Interviewer: The starting design is a nanobody against a plasmid stabilization protein from Campylobacterota, possibly just one domain of it.

Target sequence: MHNIKSIVFSKKATHRLTKITDFIYNQSQSETITLAYMARLKQYIFNILIQFPESGRKAEEYGKAIRKLVYQGYSILYRINEPKERIEIVNIFRENLP

Starting nanobody: QVQLVESGGGMVQPGGSLRLSCAASGFTSSVYLDSWVRRAPGKGPEWVSTIYHSDGSTYYADSVKGRFTISRDNAKNTLYLQMNSLKPEDTALYYCARGVMSEDGTGLNIYWGQGTQVTVSS

The two are predicted to dock like this:
């Protein structure tokens, strides 16, 4: 059993994190609330995937070897790069919100 | 070279307490989070607790809430896990892990210690 050595975000996933940040800030009007929310979202991604890398359902409608997790309405699409012991987050989106 | 070294494990009876330590060295980034993760016999990894360096906020798995406390001593660059009211199901190899934001902001590099054994049995 190998521990995951890194989690990387694609350009698309990074852009989505920026959009989510902007959305939370616009809703809360608070930098403090926004930063705490984004930290918890990243913490969830980190904690579930180091614990259960294969916990996401296979979701190949989104691409080869893609798995999907859901957290508070966000779909987190990722794949496991086993040779590099790495999780690759390819997208984060919410169907009903921006 | 970065390093995480756990200590403080041992054998204890149910209801007992232990404090684990994780000494960090060689890290230069100020943007990171620290976690405790455990592996029980025959089981995969189980997240236990996380502390964020930036604001000190803490988070716990439901199975340990109210019994375990994560903390840091920034001057000593050391992470702690205070474990009270220990149960046989807490028996595991306990690892500390540090997730460090990559320099380009595109990911998180995860560094692991070698683990310290905690055994809770009568």
């Amino acid at each position: 059993m190998h521990n995951i050595k890194s989690i990387v975000f694609s350009k698309k996933a990074t852009h989505r994190l920026t959009k989510i940040t902007d959305f939370i800030y616009n809703q809360s009007q608070s930098e403090t609330i926004t930063l705490a929310y984004m930290a918890r979202l990243k913490q969830y991604i980190f904690n579930i995937l180091i614990q259960f890398p294969e916990s996401g359902r296979k979701a190949e409608e989104y691409g080869k070897a893609i798995r999907k997790l859901v957290y508070q309405g966000y779909s987190i699409l990722y794949r496991i790069n086993e040779p590099k012991e790495r999780i690759e987050i390819v997208n984060i989106f919410r169907e009903n919100l921006p | 070279q970065v390093q995480l070294v756990e200590s403080g494990g041992g054998m204890v009876q149910p209801g007992g307490s232990l404090r684990l330590s994780c000494a960090a060295s060689g890290f230069t980034s100020s943007v990171y989070l620290d976690s405790w993760v455990r592996r029980a016999p025959g089981k995969g990894p189980e997240w236990v607790s996380t502390i964020y360096h930036s604001d000190g906020s803490t988070y716990y798995a439901d199975s340990v809430k109210g019994r375990f406390t994560i903390s840091r001593d920034n001057a000593k660059n050391t992470l702690y896990l205070q474990m009270n009211s220990l149960k046989p199901e807490d028996t595991a190899l306990y690892y500390c892990a540090r997730g460090v934001m990559s320099e380009d902001g595109t990911g998180l590099n995860i560094y692991w210690g070698q683990g310290t054994q905690v055994t809770v049995s009568s």

How does it sit?

Designer: Every structure and binding effect we discuss is computed, not measured. Numbering is sequential along each chain, with no antibody scheme.

The binder's CDR3 runs beside a target strand and the loop before it. Its Thr106, Leu108 and Ile110 form backbone hydrogen bonds with target Phe9, Ile7 and Lys5, respectively. Binder Leu33, Leu108 and Ile110 gather around Phe46 on a target helix, while CDR2 and the framework meet that helix at Gln43, Asn47 and Gln51.

Interviewer: What does p.Ile110Glu do in the binder's CDR3?

Designer: It scores far below the parent, meaning the best design so far. Ile110 lies against target Lys5, Ser6, Ile7 and Phe46, whereas the variant has no reliable pose. Burying a charge beside those hydrophobic side chains is probably costly.

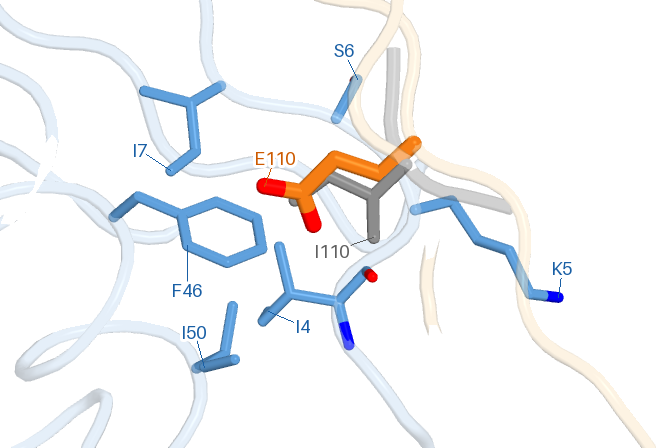
The change p.Ile110Glu, overlaid on the parent's pose near target Ile7 and Phe46, with the old side chain gray, the new one orange and target residues blue. Here and below, any dashes link polar atoms that lie close in one sampled model; some don't hold up in repeat predictions, and the text doesn't count them.

Interviewer: And p.Ile110Leu?

Designer: The predicted effect is negative. Leucine keeps the size and hydrophobicity, yet its placement against the target is uncertain. Isoleucine branches at the beta carbon, next to the backbone, which may suit both the extended chain and the space beside target Ile7.

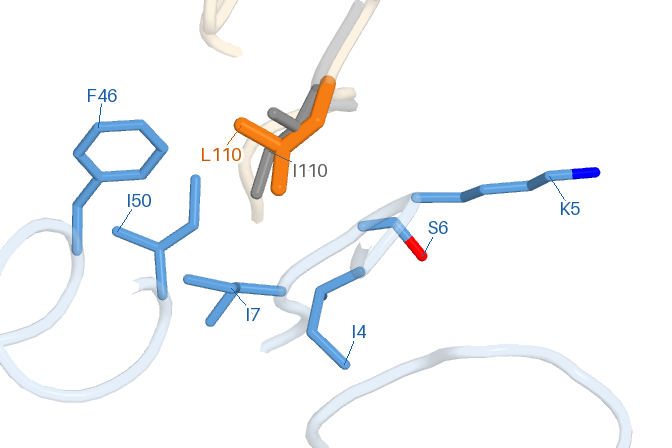
Binder p.Ile110Leu beside target Lys5, Ile7 and Phe46.

Interviewer: What about p.Leu33His, p.Tyr59Lys and p.Thr106Glu together?

Designer: The modelled interaction gets much weaker. In the parent, these positions in CDR1, CDR2 and CDR3 meet target Phe46, Gln43 and Phe9, respectively. No dependable arrangement emerges afterward. Polar histidine may suit Phe46 poorly, but the trial cannot single out one change.

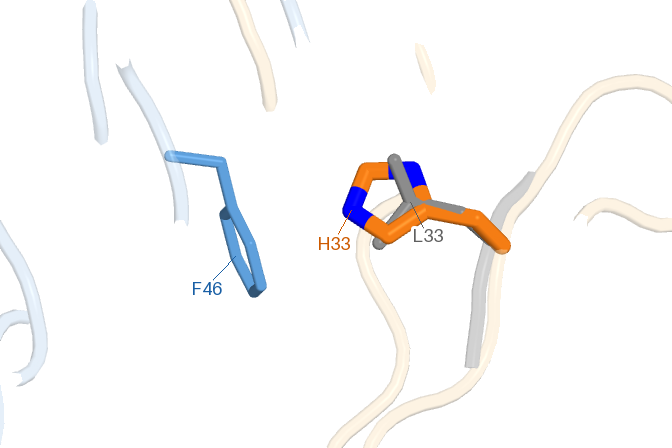
Binder p.Leu33His near target Phe46, overlaid on the parent's pose.

Interviewer: How does p.Leu108Ser fare?

Designer: It is expected to hurt badly. Leu108 pairs with the backbone of target Ile7 and rests its side chain on Phe46. Serine could make the same backbone bond, yet the complex is no longer well defined, suggesting that nonpolar bulk matters here.

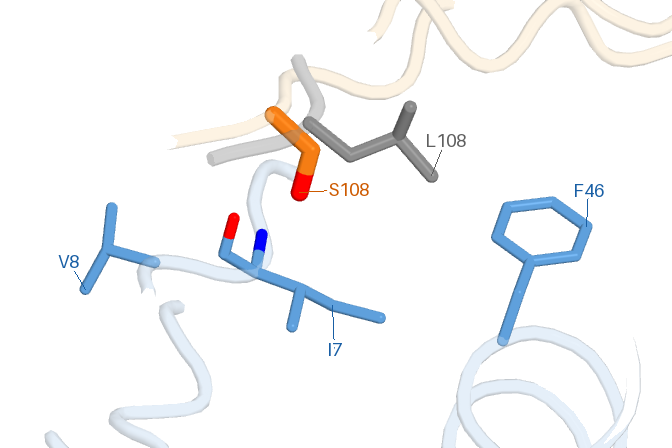
Binder p.Leu108Ser on the parent's pose, with target Ile7, Val8 and Phe46.

Interviewer: What happens with p.Ile110Phe?

Designer: It is predicted to be strongly deleterious. Isoleucine's fit between target Ile7 and Phe46 gives way to an unresolved pose. Phenylalanine is hydrophobic too, but its rigid ring may be too large for that space.

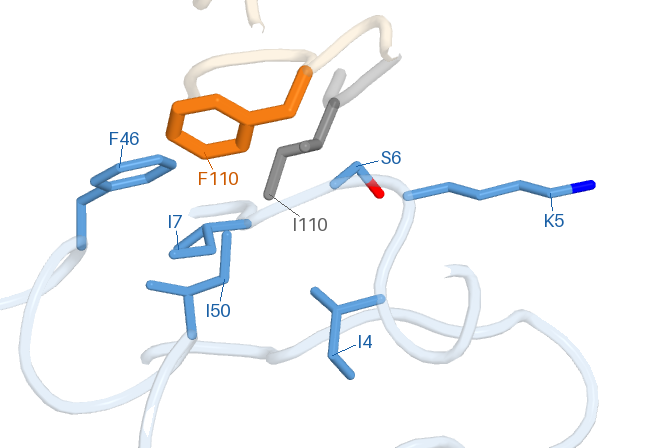
Binder p.Ile110Phe among target Ile4, Ile7, Phe46 and Ile50.

Interviewer: And the combination of p.Ser35Trp, p.Leu108Phe and p.Ile110Ser?

Designer: That scores far below the parent. Ser35 in CDR1 only grazes target Phe46 and Asn47, while both CDR3 residues press against Phe46. The new contacts cannot be trusted. Crowding by the rings and loss of the isoleucine are both plausible causes.

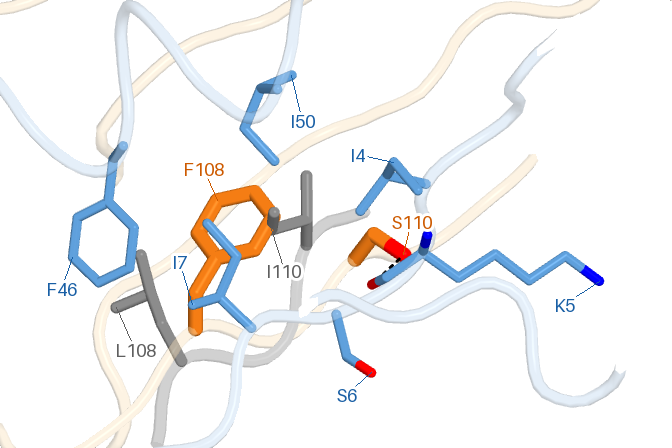
Binder p.Ile110Ser and p.Leu108Phe with target Lys5, Ile7 and Phe46.

Interviewer: What does p.Ile110Thr give?

Designer: A large negative predicted effect. Threonine retains beta branching but is smaller and more polar, and the binder has no settled position. Branching alone apparently cannot replace isoleucine's hydrocarbon contact with target Ile7 and Phe46.

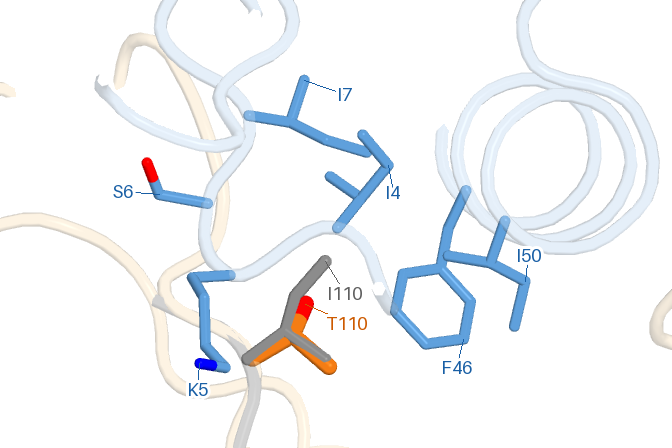
Binder p.Ile110Thr superposed on the parent's pose beside target Ile7 and Phe46.

Interviewer: And p.Ile110Gln?

Designer: The modelled interaction becomes far weaker. No credible pose replaces isoleucine's packing along target Lys5 to Ile7. Glutamine is uncharged, so glutamate's charge is probably only part of its problem. The position seems to need both hydrophobicity and a particular shape.

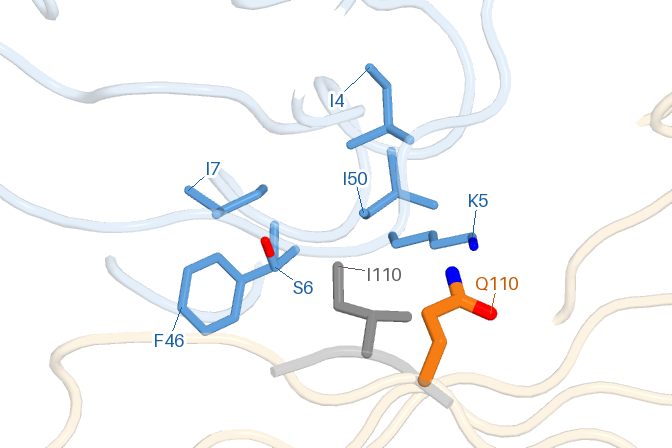
Binder p.Ile110Gln with target Lys5, Ser6, Ile7 and Phe46.

Interviewer: How about p.Gly107Glu?

Designer: It scores above the parent and is carried forward. Glycine only brushes the target strand, whereas glutamate lies against Val8, probably using the methylene groups of its side chain. Replacing glycine may also steady CDR3. Elsewhere, binder Ser35 settles against target Phe46.

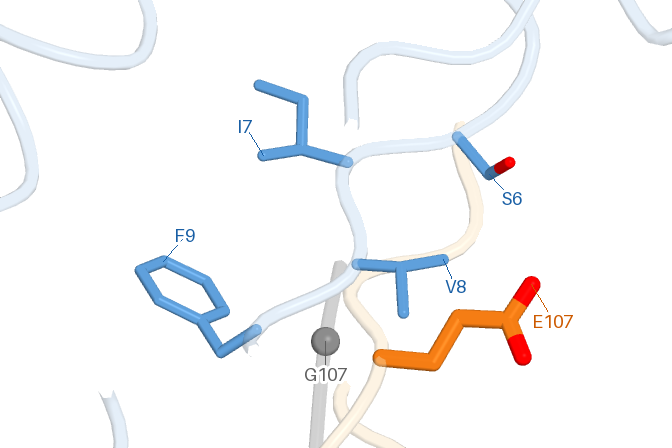
Binder p.Gly107Glu alongside target Ile7, Val8 and Phe9.

Interviewer: On that parent, what does p.Leu108Thr do?

Designer: It is expected to hurt considerably. Leucine bonds to the backbone of target Ile7 and covers Phe46, but the threonine variant cannot be placed reliably. As with serine, a short polar side chain seems a poor partner for this surface.

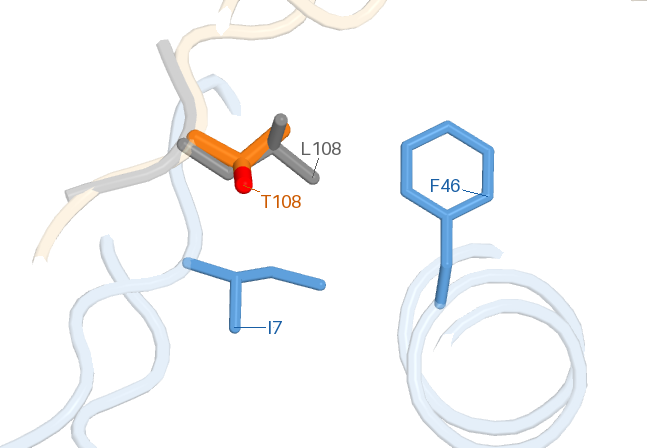
Binder p.Leu108Thr near target Ile7 and Phe46.

Interviewer: What about p.Tyr52Gln with p.Glu107Tyr?

Designer: The pair is predicted to be roughly neutral, so the parent stays. In CDR2, Gln52 loses tyrosine's hydrogen bonds to target Gln43 and the Ala39 backbone. Tyr107 still touches target Val8, so that contact does not require glutamate. Binder Leu108 gains packing with target Ile7, while binder Ser35 and Trp47 lose some on the helix. The gains and losses may cancel.

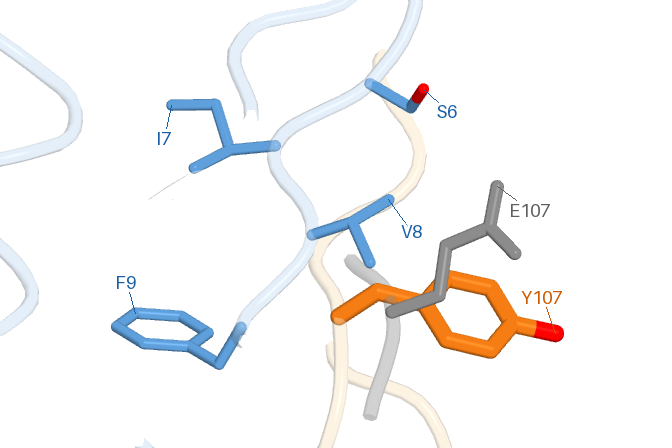
Binder p.Glu107Tyr beside target Ser6 through Phe9.

Interviewer: And p.Gly105Tyr with p.Thr106Ile?

Designer: The predicted effect is negative. In the parent, Gly105 skims target Thr14 and Thr106 pairs with the Phe9 backbone. The variant's placement is doubtful. The loop may need glycine's flexibility or lack room for the added bulk, but neither change is isolated.

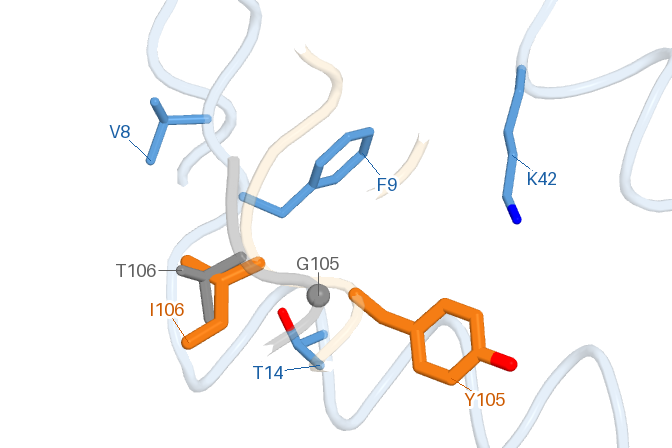
Binder p.Thr106Ile and p.Gly105Tyr with target Phe9, Thr14 and Lys42.

Interviewer: What comes of p.Leu33Ile, p.Thr50Tyr and p.Leu108Asp?

Designer: Together they are predicted to be highly deleterious. The parent's Leu33 and Leu108 contact target Phe46, and its Thr50 hydrogen-bonds to target Gln43. The variant yields no clear complex. Aspartate is a likely culprit, given the other polar replacements at 108, though its companions may contribute.

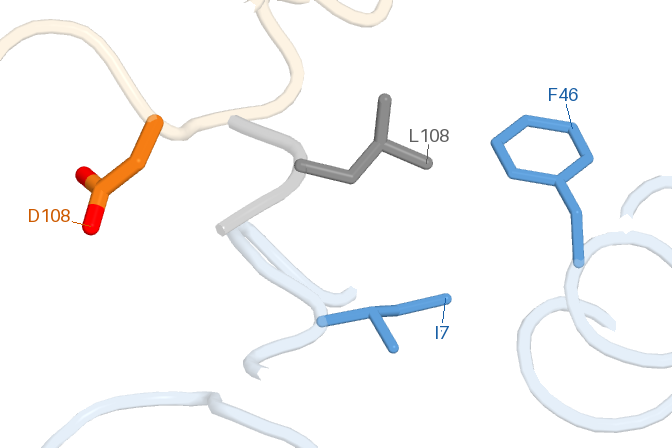
Binder p.Leu108Asp overlaid on the parent's pose, with target Ile7 and Phe46.

Interviewer: How does p.Ser35Asp fare?

Designer: It scores about level with the parent and is not kept. Serine rests against target Phe46, whereas aspartate makes no lasting target contact and the binder adopts a different pose. That rearrangement may spare the charge from burial.

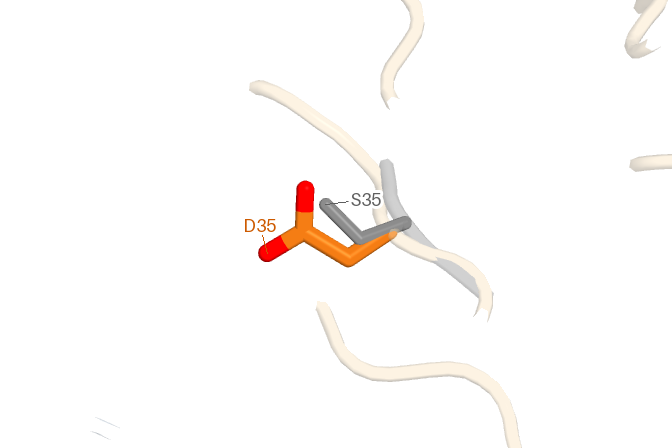
Binder p.Ser35Asp, with the parent laid onto the variant's pose.

Interviewer: What about p.Tyr52Phe and p.Thr106Ser?

Designer: The modelled interaction gets stronger, making this the parent. Phe52 gives up tyrosine's hydrogen bonds but lies against target Ala39 and Gln43, so the hydroxyl appears dispensable. Ser106 keeps the backbone bond to target Phe9, and binder Trp47 gains a hydrogen bond, involving backbone, with target Gln51. Either change could be responsible.

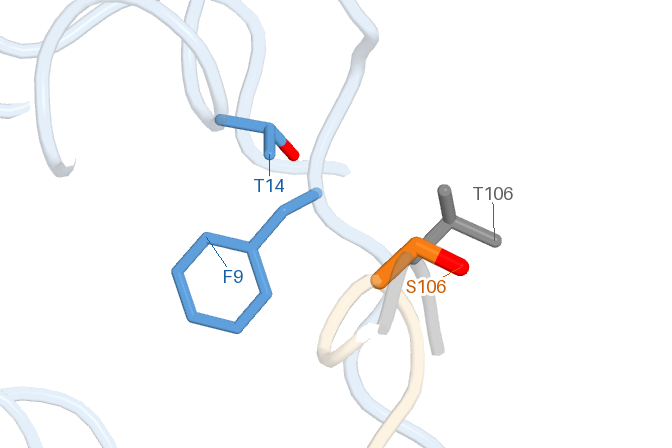
Binder p.Thr106Ser near target Phe9 and Thr14.

Interviewer: And p.Ser106Leu?

Designer: It is expected to help, and it is kept. Leucine preserves the backbone bond and adds packing against target Phe9 and Thr14, which plausibly explains the gain. The pose also shifts: binder Leu33 moves from target Phe46 to Ile50, and binder Thr50 replaces Trp47 as a hydrogen-bond partner of target Asn47.

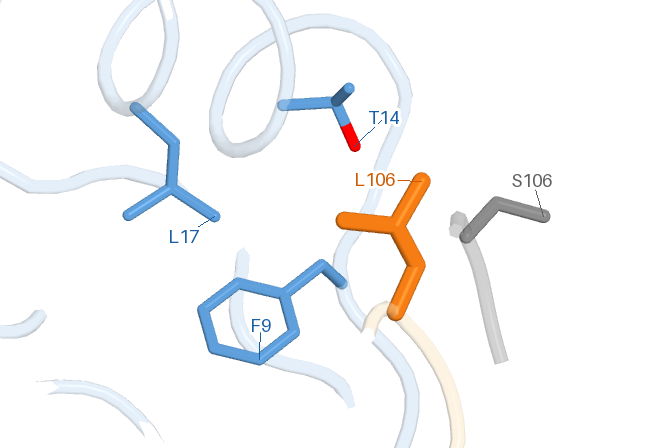
Binder p.Ser106Leu with target Phe9, Thr14 and Leu17.

Interviewer: What do p.Tyr32Phe, p.Leu33Ala and p.Leu106Ser do together?

Designer: Their predicted effect is positive, and all are carried forward. In CDR1, Tyr32 has no stable contact, but Phe32 lies across target Lys42, Gln43 and Phe46. Ala33 meets target Phe46, where leucine meets Ile50. Ser106 surrenders leucine's packing but retains the backbone bond.

Binder Thr50, Phe52 and Ile110 also gain contact with target Phe46, as binder Met101 loses it. A smaller residue at 33 may let the helix nestle closer, although the changes cannot be credited separately.

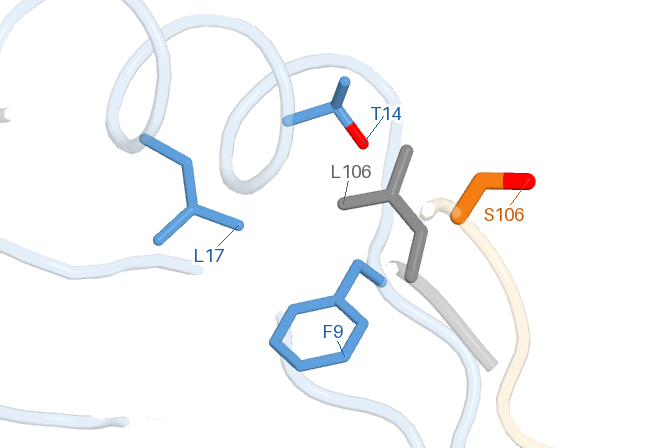
Binder p.Leu106Ser beside target Phe9, Thr14 and Leu17.

Interviewer: How about p.Gly99Ala with p.Leu108Ile?

Designer: The pair is predicted to be beneficial and joins the parent. Gly99 in CDR3 has no consistent contact, while alanine's methyl reaches target Phe46. Ile108 keeps the backbone bond to target Ile7 but loses leucine's packing on Phe46. Position 108 may therefore need a hydrophobic residue suited to a strand more than that particular contact. Which change helps is unresolved.

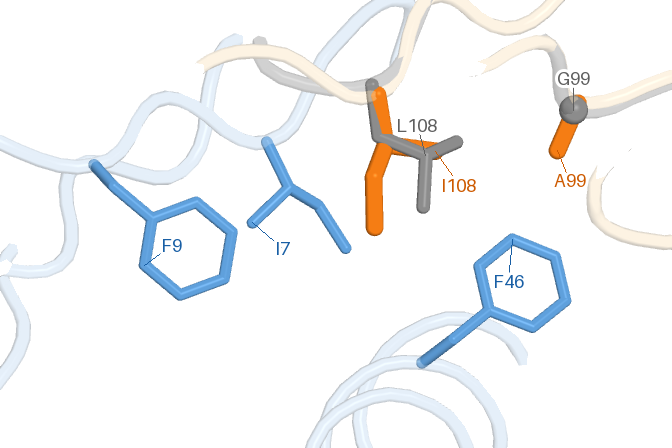
Binder p.Leu108Ile and p.Gly99Ala with target Ile7, Phe9 and Phe46.

Interviewer: What does p.Ser35Asp do on this parent?

Designer: It scores far below it and is dropped. Ser35 sits at the fringe of target Phe46 and Ile50, and with aspartate no convincing pose remains. The same change is about neutral on the earlier parent, so perhaps this interface is less able to rearrange around a charge.

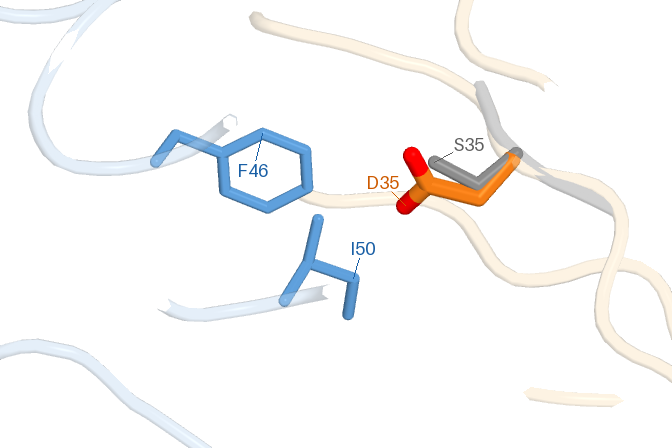
Binder p.Ser35Asp on the parent's pose, near target Phe46 and Ile50.

Interviewer: Which design is best overall?

Designer: The one carrying p.Tyr32Phe, p.Leu33Ala, p.Tyr52Phe, p.Gly99Ala, p.Thr106Ser, p.Gly107Glu and p.Leu108Ile. It scores far above the start, and its interface is predicted with confidence.

Its sequence is: QVQLVESGGGMVQPGGSLRLSCAASGFTSSVFADSWVRRAPGKGPEWVSTIFHSDGSTYYADSVKGRFTISRDNAKNTLYLQMNSLKPEDTALYYCARAVMSEDGSEINIYWGQGTQVTVSS

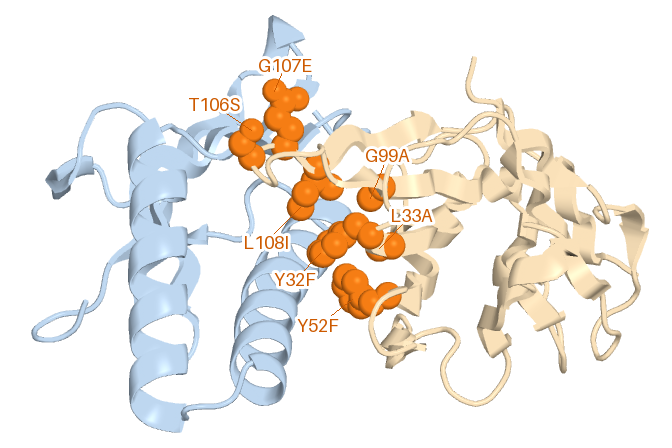
The whole final complex, with the target pale blue, the binder pale orange and side chains that differ from the start as orange spheres.

Interviewer: What does this target want from a binder?

Designer: The predictions favor a CDR3 whose positions 106, 108 and 110 pair with the backbone of target Phe9, Ile7 and Lys5. Isoleucine is preferred at 110 over every replacement tried, even leucine. Position 108 suits leucine or isoleucine, 107 a side chain that reaches target Val8, and 106 serine or leucine, depending on the rest of the design.

They also favor a nonpolar surround for target Phe46, with phenylalanines at binder 32 and 52 and small alanines at 33 and 99, though these all arrive in combinations. Framework Trp47 and Trp112 flank the site, both touching target Ile50.

They argue against polar residues at binder 108 or 110, a phenyl ring at 110, and aspartate at 35 once the binder closes around target Phe46.